Redesigning a minibinder for a bacterial GrpB family protein

The target, a bacterial GrpB family protein: MKIIIEPANPSWPDDFQRLKPQLLALSPPGAYAHHIGSTAVPGLAAKDIIDIQITVDDLTQVDPAGFLATGHRQSEHTSDHCPPGMDLAPHDLAKLLFVATTPRRAHIHIRQRGAFNQQFPLLMRDYLRAHPVTTGAYELIKQRLAGFFPEDQDAYYDIKDPVFDIIHDGAREWAERTNWKEPQPD

The starting design, a 92-residue minibinder: SEEQEELFEKLLDNFNEADFAVAPYPDDPEYVKVRAEFFEVAKEAYRKFERGEDISEELEKMRELMNRARELLRKNPDAEEALKILNSGKEL

Folding the sequences together gives this model.
């Protein structure tokens, strides 16, 4: 329950790769995976939790029994937040979230191909990989939040989420300038 | 039953830990097939248990698939740690 920001660990990409085959075996045919979040950005300090995005064509085709059978807990969160100032339809924010603890702590985000919330984390990852000043500032913000709110997940995310929205606004302009496309599955 | 639930969880935890240790490079298509079959059986066991049904058949299939995994991993020198983990569950 305590929020701990750890130095970047070069094994985080390997941990993603070790989790991927099981998660895809539990997913509908045609699903694919990306390593997302701070652990997918080289050099970025983060919580020691692997964020994995599974992209599916249709969330209703996901059978939660497989994830539950493997000891993963299903989160109550079935929607991502809508960034302030945007008016997004429910299908652009819908998700399933599973929390894994063993053998490796992970958050498994299942989102629909092409939805706003499916594209958002991919763009953010690629943007942070390409923008070391933004990444450094983001790192410092996370470390300060963990220092001020080590036992308060709600306060931590209440502030971190709009920080993502600020960074994402710049990332969207970058995506337009560079003609960014969804990266190949990881 | 409580005994079946406990055994299911132990088999599943043992296989999960071993499978994590064999990744990211199970190049063997036969192992990939065993992984897929194992999780399909585990999913069915979970559903049947939630309905109050007996899962003896599924538990036996899980054991059989774990034995197949051990056979395949013995042939793979890069899977030494995974095989060690899987063998620790042999008496389950």
């Amino acid at each position: 329950m305590k929020i701990i920001i750890e130095p970047a660990n070069p094994s985080w990409p390997d941990d993603f790769q070790r989790l991927k085959p099981q998660l895809l075996a539990l997913s509908p045919p045609g699903a694919y995976a990306h390593h997302i979040g701070s652990t997918a950005v080289p050099g970025l300090a983060a919580k020691d939790i692997i964020d994995i995005q599974i992209t599916v064509d249709d969330l209703t085709q996901v059978d939660p029994a497989g994830f539950l059978a493997t000891g993963h807990r299903q989160s109550e969160h079935t929607s991502d937040h809508c960034p302030p100032g945007m008016d997004l339809a429910p299908h652009d924010l819908a998700k399933l979230l599973f929390v894994a603890t063993t053998p490796r702590r992970a958050h498994i985000h299942i989102r629909q191909r092409g939805a706003f919330n499916q594209q958002f984390p991919l763009l953010m990852r690629d943007y942070l990989r390409a923008h070391p000043v933004t990444t450094g500032a983001y790192e410092l913000i996370k470390q300060r939040l963990a220092g001020f709110f080590p036992e308060d997940q709600d306060a931590y995310y209440d502030i971190k989420d709009p920080v993502f929205d600020i960074i994402h606004d710049g990332a969207r302009e970058w995506a337009e300038r560079t003609n960014w496309k969804e990266p190949q599955p990881d | 039953s409580e005994e079946q639930e406990e055994l299911f969880e132990k088999l599943l935890d043992n296989f999960n830990e071993a499978d994590f240790a064999v990744a990211p490079y199970p190049d063997d298509p036969e192992y990939v097939k065993v992984r897929a079959e194992f999780f399909e059986v585990a999913k069915e066991a979970y559903r049947k248990f939630e309905r109050g049904e007996d899962i003896s058949e599924e538990l036996e299939k899980m054991r059989e698939l774990m034995n197949r995994a051990r056979e395949l991993l013995r042939k793979n020198p890069d899977a030494e740690e995974a095989l060690k983990i899987l063998n620790s569950g042999k008496e389950l």

The site on the target takes in a helical stretch from Asp14 to Leu26, a second patch from Asp63 to Thr70, and a loop carrying Thr102, Pro103 and Arg104. The binder faces it with its first two helices and the loop between them.

Every structure here is modelled, and every verdict on binding is a prediction drawn from the modelled interface, not a measurement. Each step edits the parent sequence, meaning the best design so far, and is compared with it. Edits always name binder positions.

The first step, L12Y+F20I, ranks far lower. In the parent, Leu12 on the first helix rests against the target's Ala69 and Thr70, while Phe20 lies against the target's Arg18, Leu19, Pro103 and Arg104. The variant has no reliable placement. One side chain grows and the other loses its ring, and either could be responsible.

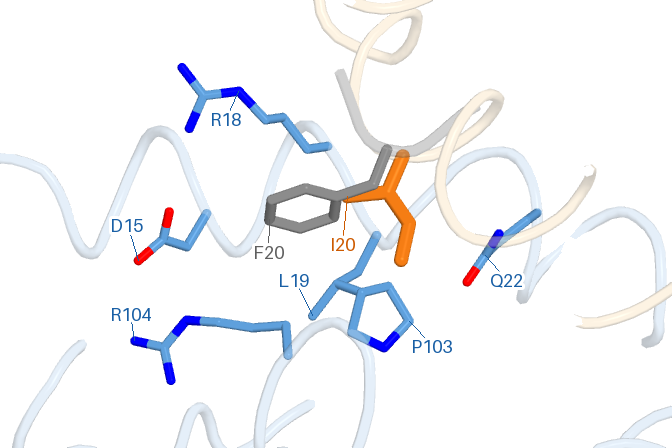
F20I near the target's Arg18, Leu19, Pro103 and Arg104, with the old side chain gray, the new one orange and target residues blue. In every panel, a dashed line is a polar contact in that particular model; the text follows the consensus of the predictions, so the two can differ.

F39I is much more likely to bind, by the model. Phe39, on the second helix, lay against the target's Gln22, Leu26 and Thr70; isoleucine only grazes these and Ala25. Meanwhile, the binder's Glu17 gains contact with the target's Pro103. Perhaps the smaller hydrophobic group lets the helices seat better. This becomes the parent sequence.

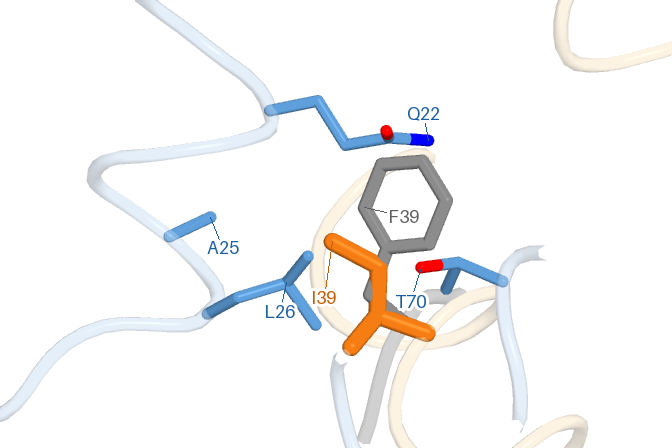
F39I with the target's Gln22, Ala25, Leu26 and Thr70.

With F20L, the design ranks far lower. The Phe20 ring sat among the target's Asp15, Arg18, Leu19, Pro103 and Arg104, and with leucine the model cannot settle on a complex. Hydrophobicity alone seems insufficient here. A broad, flat ring probably suits the proline and the long arginine side chains better.

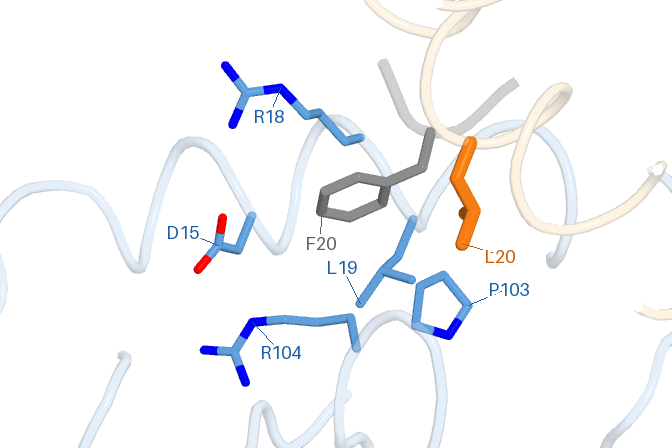
F20L with the target's Asp15, Arg18, Leu19, Pro103 and Arg104.

L12F+A21G+R47Q also ranks much lower. It puts a ring where Leu12 met the target's Thr70, loosens the backbone where Ala21 hydrogen-bonded to the target's Arg18, and removes the charge that paired Arg47 with the target's Asp63. No dependable binding mode remains, and the three effects cannot be separated.

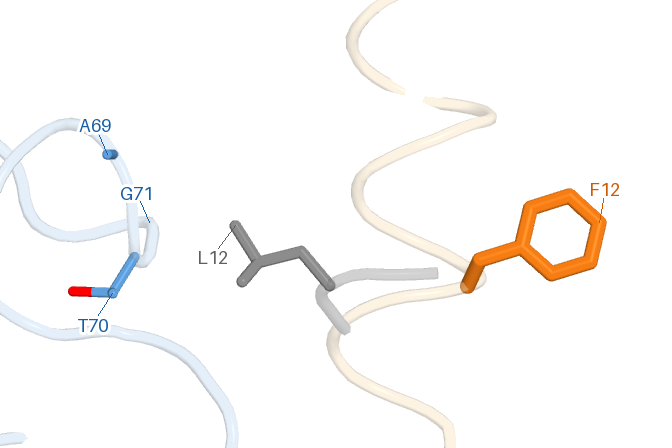
L12F, laid onto the earlier design's pose, near the target's Ala69, Thr70 and Gly71.

The next step, F20L+A23Y+Y46M, is far less likely to bind, by the model. The binder's Ala23, in the loop, met the target's Arg18, and its Tyr46 covered the target's Ala65, Leu68 and Ala69. The new placement is uncertain, but F20L did that alone, so we learn little about its companions.

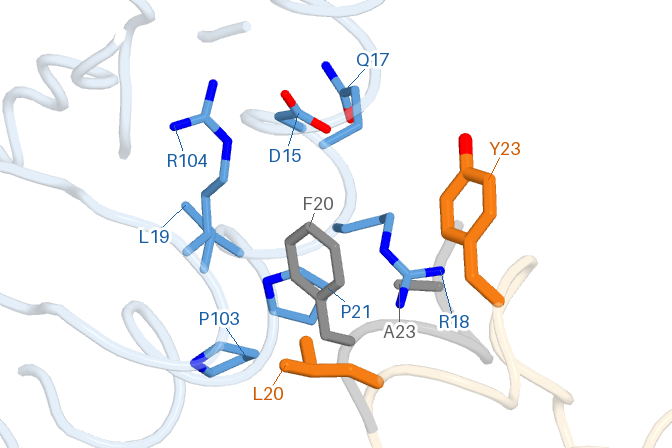
F20L and A23Y near the target's Gln17, Arg18, Leu19, Pro21 and Pro103.

For F20Y+R35N+I39A, the ranking falls sharply. Phe20 acquires a hydroxyl, while two second-helix residues shrink: Arg35, which lay on the target's Pro21, and Ile39, near the target's Leu26. The model finds no convincing fit. A poorly accommodated hydroxyl or lost packing could each explain it.

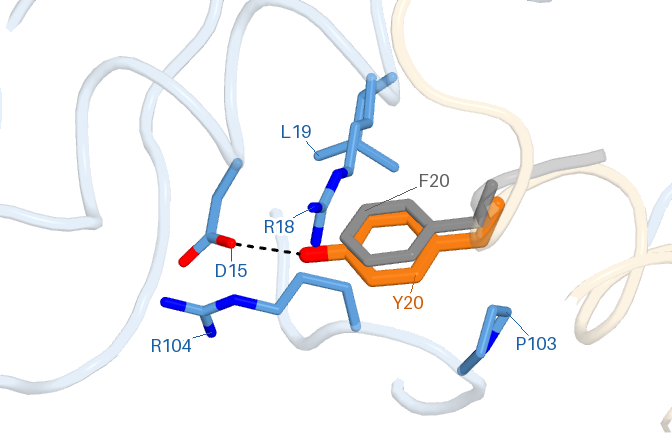
F20Y with the target's Asp15, Arg18, Leu19, Pro103 and Arg104.

Y46F ranks far lower on its own. Removing just the hydroxyl from the ring over the target's Ala65, Leu68 and Ala69 leaves the binder without a reliable position. The hydroxyl evidently matters to the prediction, though the contacts do not show why: Tyr46 had no identified hydrogen bond to the target.

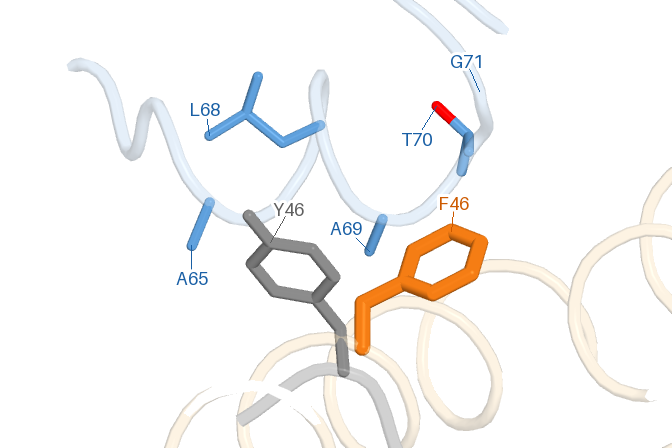
Y46F, laid onto the earlier design's pose, near the target's Ala65, Leu68 and Ala69.

L12M+A23G ranks higher. Methionine reaches the target's Ala69 as well as Thr70, where leucine met only Thr70; its flexible chain may suit this patch of small residues. Gly23 gives up alanine's backbone hydrogen bond to the target's Arg18 and only brushes it. Elsewhere, the binder's Phe8 meets the target's Ala69, and its Asp19 and Arg35 engage the target's Gln22, the former by a hydrogen bond. Both edits carry forward, with the credit undivided.

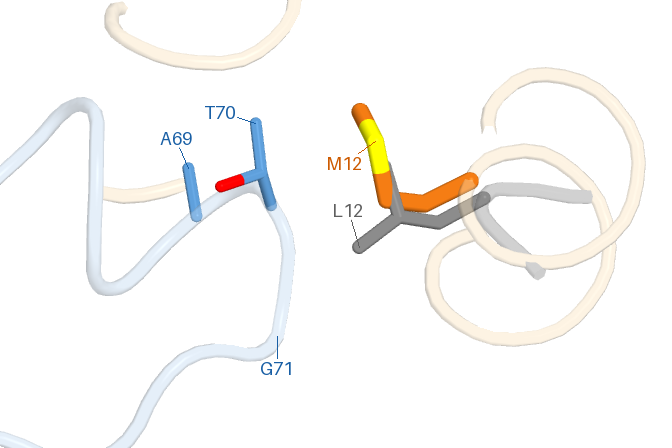
L12M with the target's Ala69, Thr70 and Gly71.

Y25L+R74E leaves the ranking about level. Neither position, one in the loop and one on the third helix, has a lasting hold on the target before or after. The binder's Ile39 gains contact with the target's Ala25, while Ala21 loses its backbone hydrogen bond to the target's Arg18. The parent sequence stays.

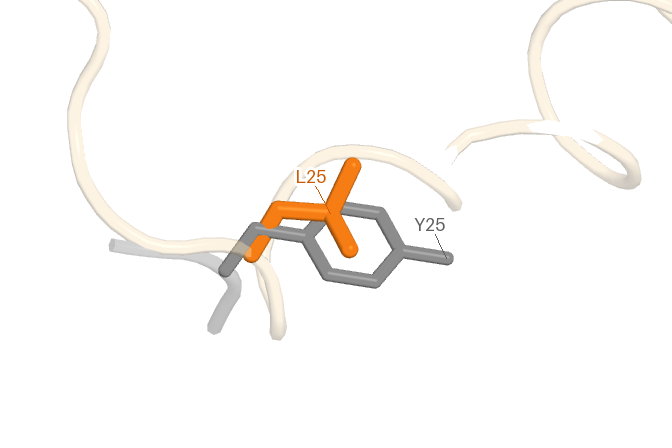
Y25L, with no target residue close enough to draw.

F20A+A21L+G23F makes binding much less likely, by the model. All three binder positions bordered the target's Arg18. The step strips away the Phe20 ring and adds bulk at the other two, and no stable arrangement emerges. A ring at position 23 apparently cannot stand in for one at 20, at least in this combination.

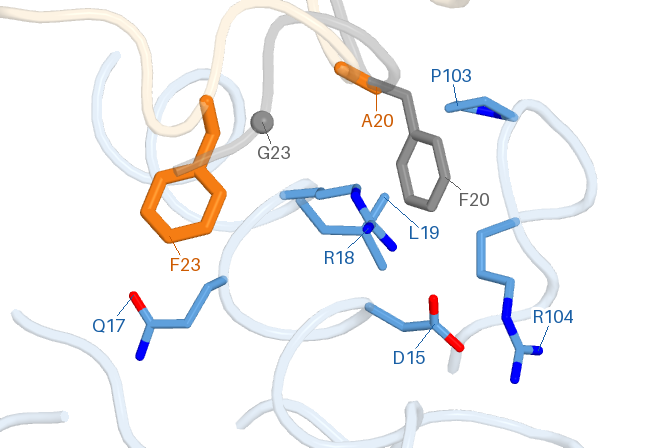
F20A and G23F near the target's Gln17, Arg18, Leu19, Pro103 and Arg104.

A much lower rank follows F20N+K43V. Small, polar asparagine replaces the ring, and valine cannot form the salt bridge that the binder's Lys43 made with the target's Asp63. The complex becomes uncertain, plausibly through either loss.

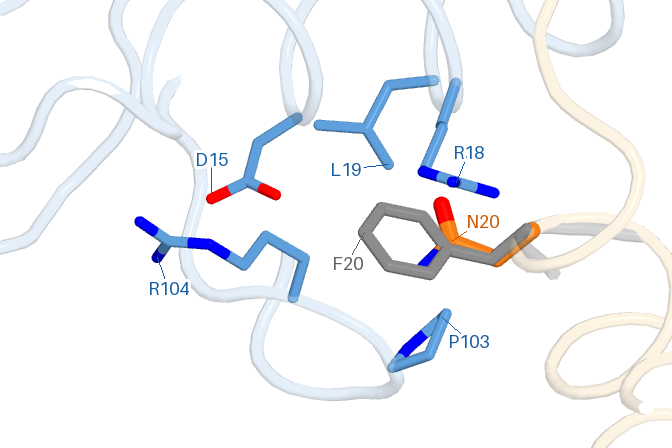
F20N, laid onto the earlier design's pose, near the target's Arg18, Leu19, Pro103 and Arg104.

F20W ranks lower, though less drastically. Tryptophan keeps phenylalanine's neighbors and its backbone hydrogen bond to the target's Arg18. The binder's Pro24 gains contact with the target's Gln17, but its Asp19 loses the hydrogen bond to the target's Gln22. An aromatic face seems to preserve the binding mode, while the larger ring may nudge the helix out of place.

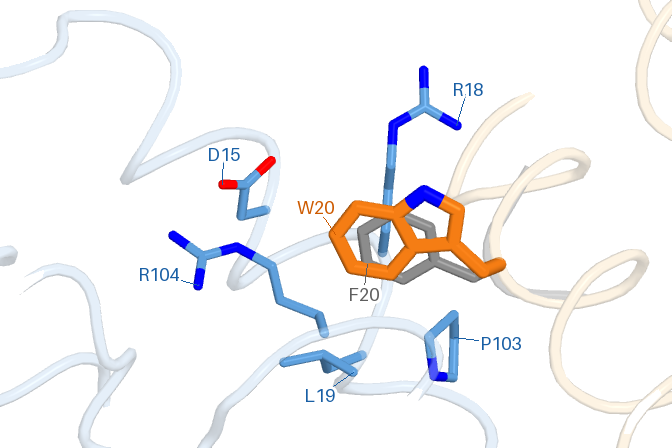
F20W with the target's Asp15, Arg18, Leu19, Pro103 and Arg104.

With N16L+G23Y+R35L, the design ranks far lower. The binder's Asn16 hydrogen-bonded to the target's Gln22 and the backbone of Thr70. Leucine lies against both but keeps only a backbone hydrogen bond to Gln22. Leu35 retains the target's Pro21 and loses Gln22, and Ala21 loses its bond to the target's Arg18. New contacts appear, including a hydrogen bond from Tyr23 to the target's Asp14, but they may not make up for the disrupted polar network.

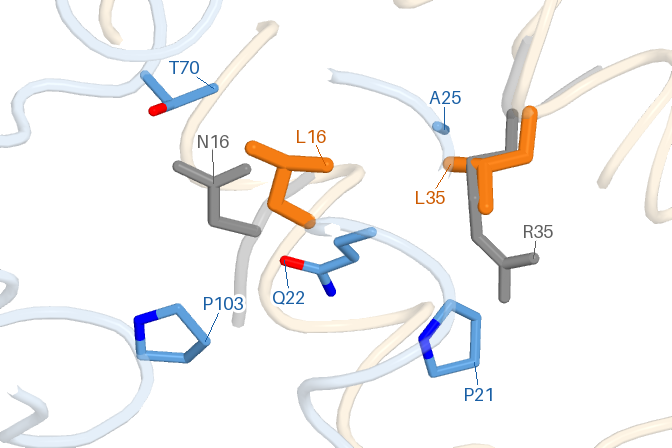
N16L and R35L near the target's Pro21, Gln22, Ala25 and Thr70.

A42M+Y46F is far less likely to bind, by the model. The binder's Ala42 just reached the target's Ala69, beside Tyr46, and the variant cannot be placed with any certainty. Y46F alone had the same effect, so we can say only that methionine does not rescue it.

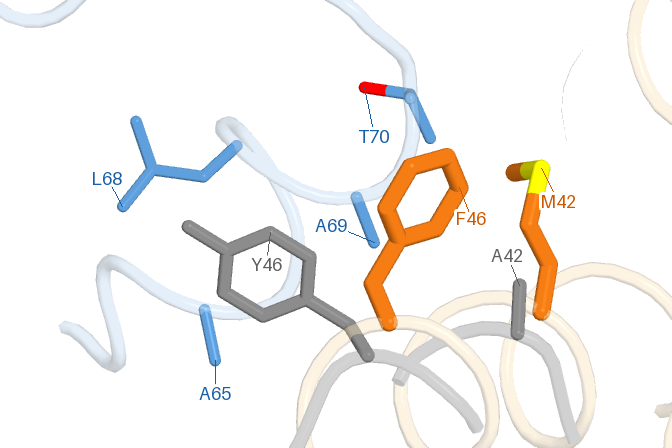
Y46F and A42M, laid onto the earlier design's pose, near the target's Ala65, Leu68 and Ala69.

E17K+K43R+R74E ranks higher. Lys17 rests against the target's Pro103, which glutamate by now only skimmed. Arg43 keeps the salt bridge to the target's Asp63 and the contact with Gly66, and extends to Ala65. The binder's Pro24 also meets the target's Gln17, while position 74 stays clear of the interface. The added reach at 17 and 43 is a plausible cause, though neither is tested alone. All three edits join the parent sequence.

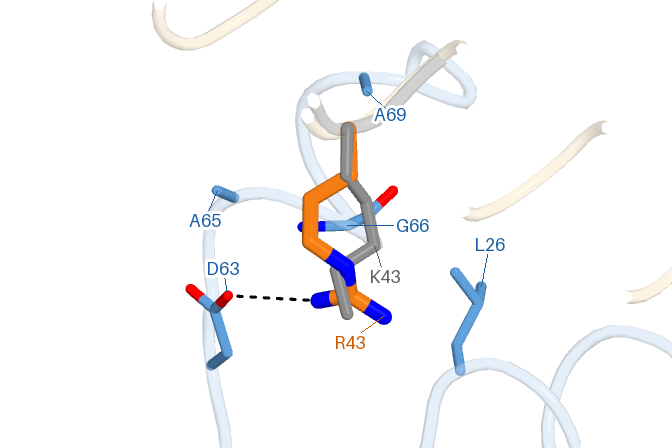
K43R with the target's Asp63, Ala65 and Gly66.

D13L+Y25N ranks lower. Position 13 only brushes the target's Thr102 with either residue. In this parent, however, the binder's Tyr25 hydrogen-bonds to the target's Asp14 and leans on Arg18, and the shorter asparagine holds neither. The bond from the binder's Asp19 to the target's Gln22 also goes. Position 25 may thus matter more than it did earlier, and the parent stays.

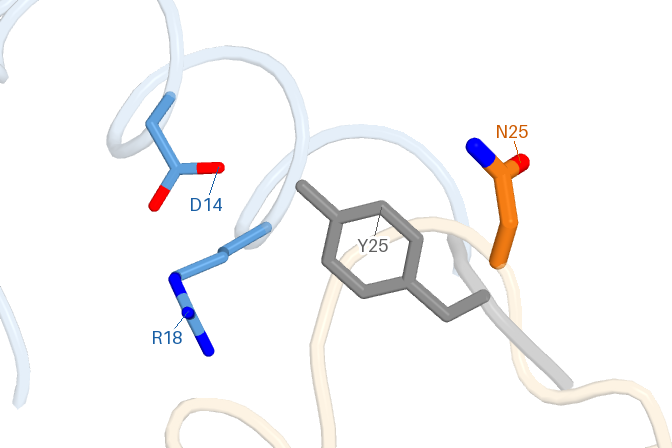
Y25N near the target's Asp14 and Arg18.

The best design overall carries L12M+E17K+A23G+F39I+K43R+R74E. It ranks far higher than the start, and its predicted interface is confident.

Its sequence: SEEQEELFEKLMDNFNKADFAVGPYPDDPEYVKVRAEFIEVAREAYRKFERGEDISEELEKMRELMNRARELLEKNPDAEEALKILNSGKEL

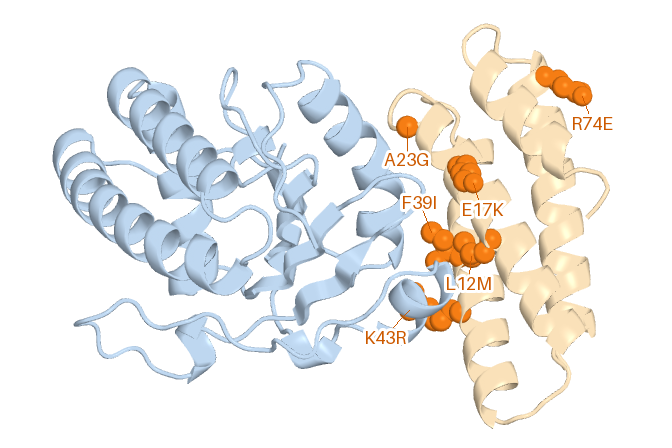
The whole final complex, with the target pale blue, the binder pale orange and side chains that differ from the start as orange spheres.

For this target, the predictions favor phenylalanine at binder position 20, set between the target's Arg18, Leu19 and Pro103, and tyrosine at 46, over its Ala65, Leu68 and Ala69. They prefer isoleucine to phenylalanine at 39, beside the target's Leu26. With support only from combined edits, they also favor flexible methionine at 12, glycine at 23, lysine at 17, and arginines at 43 and 47 facing the target's Asp63. The best model keeps Asn16 and Asp19 as polar partners for the target's Gln22, Arg35 against its Pro21 and Gln22, and Tyr25 reaching its Asp14.

The predictions argue most clearly against shrinking or enlarging Phe20 and against removing the Tyr46 hydroxyl. More tentatively, they discourage rings at 12 and hydrophobic replacements for the polar residues facing the target's Gln22 and Asp63.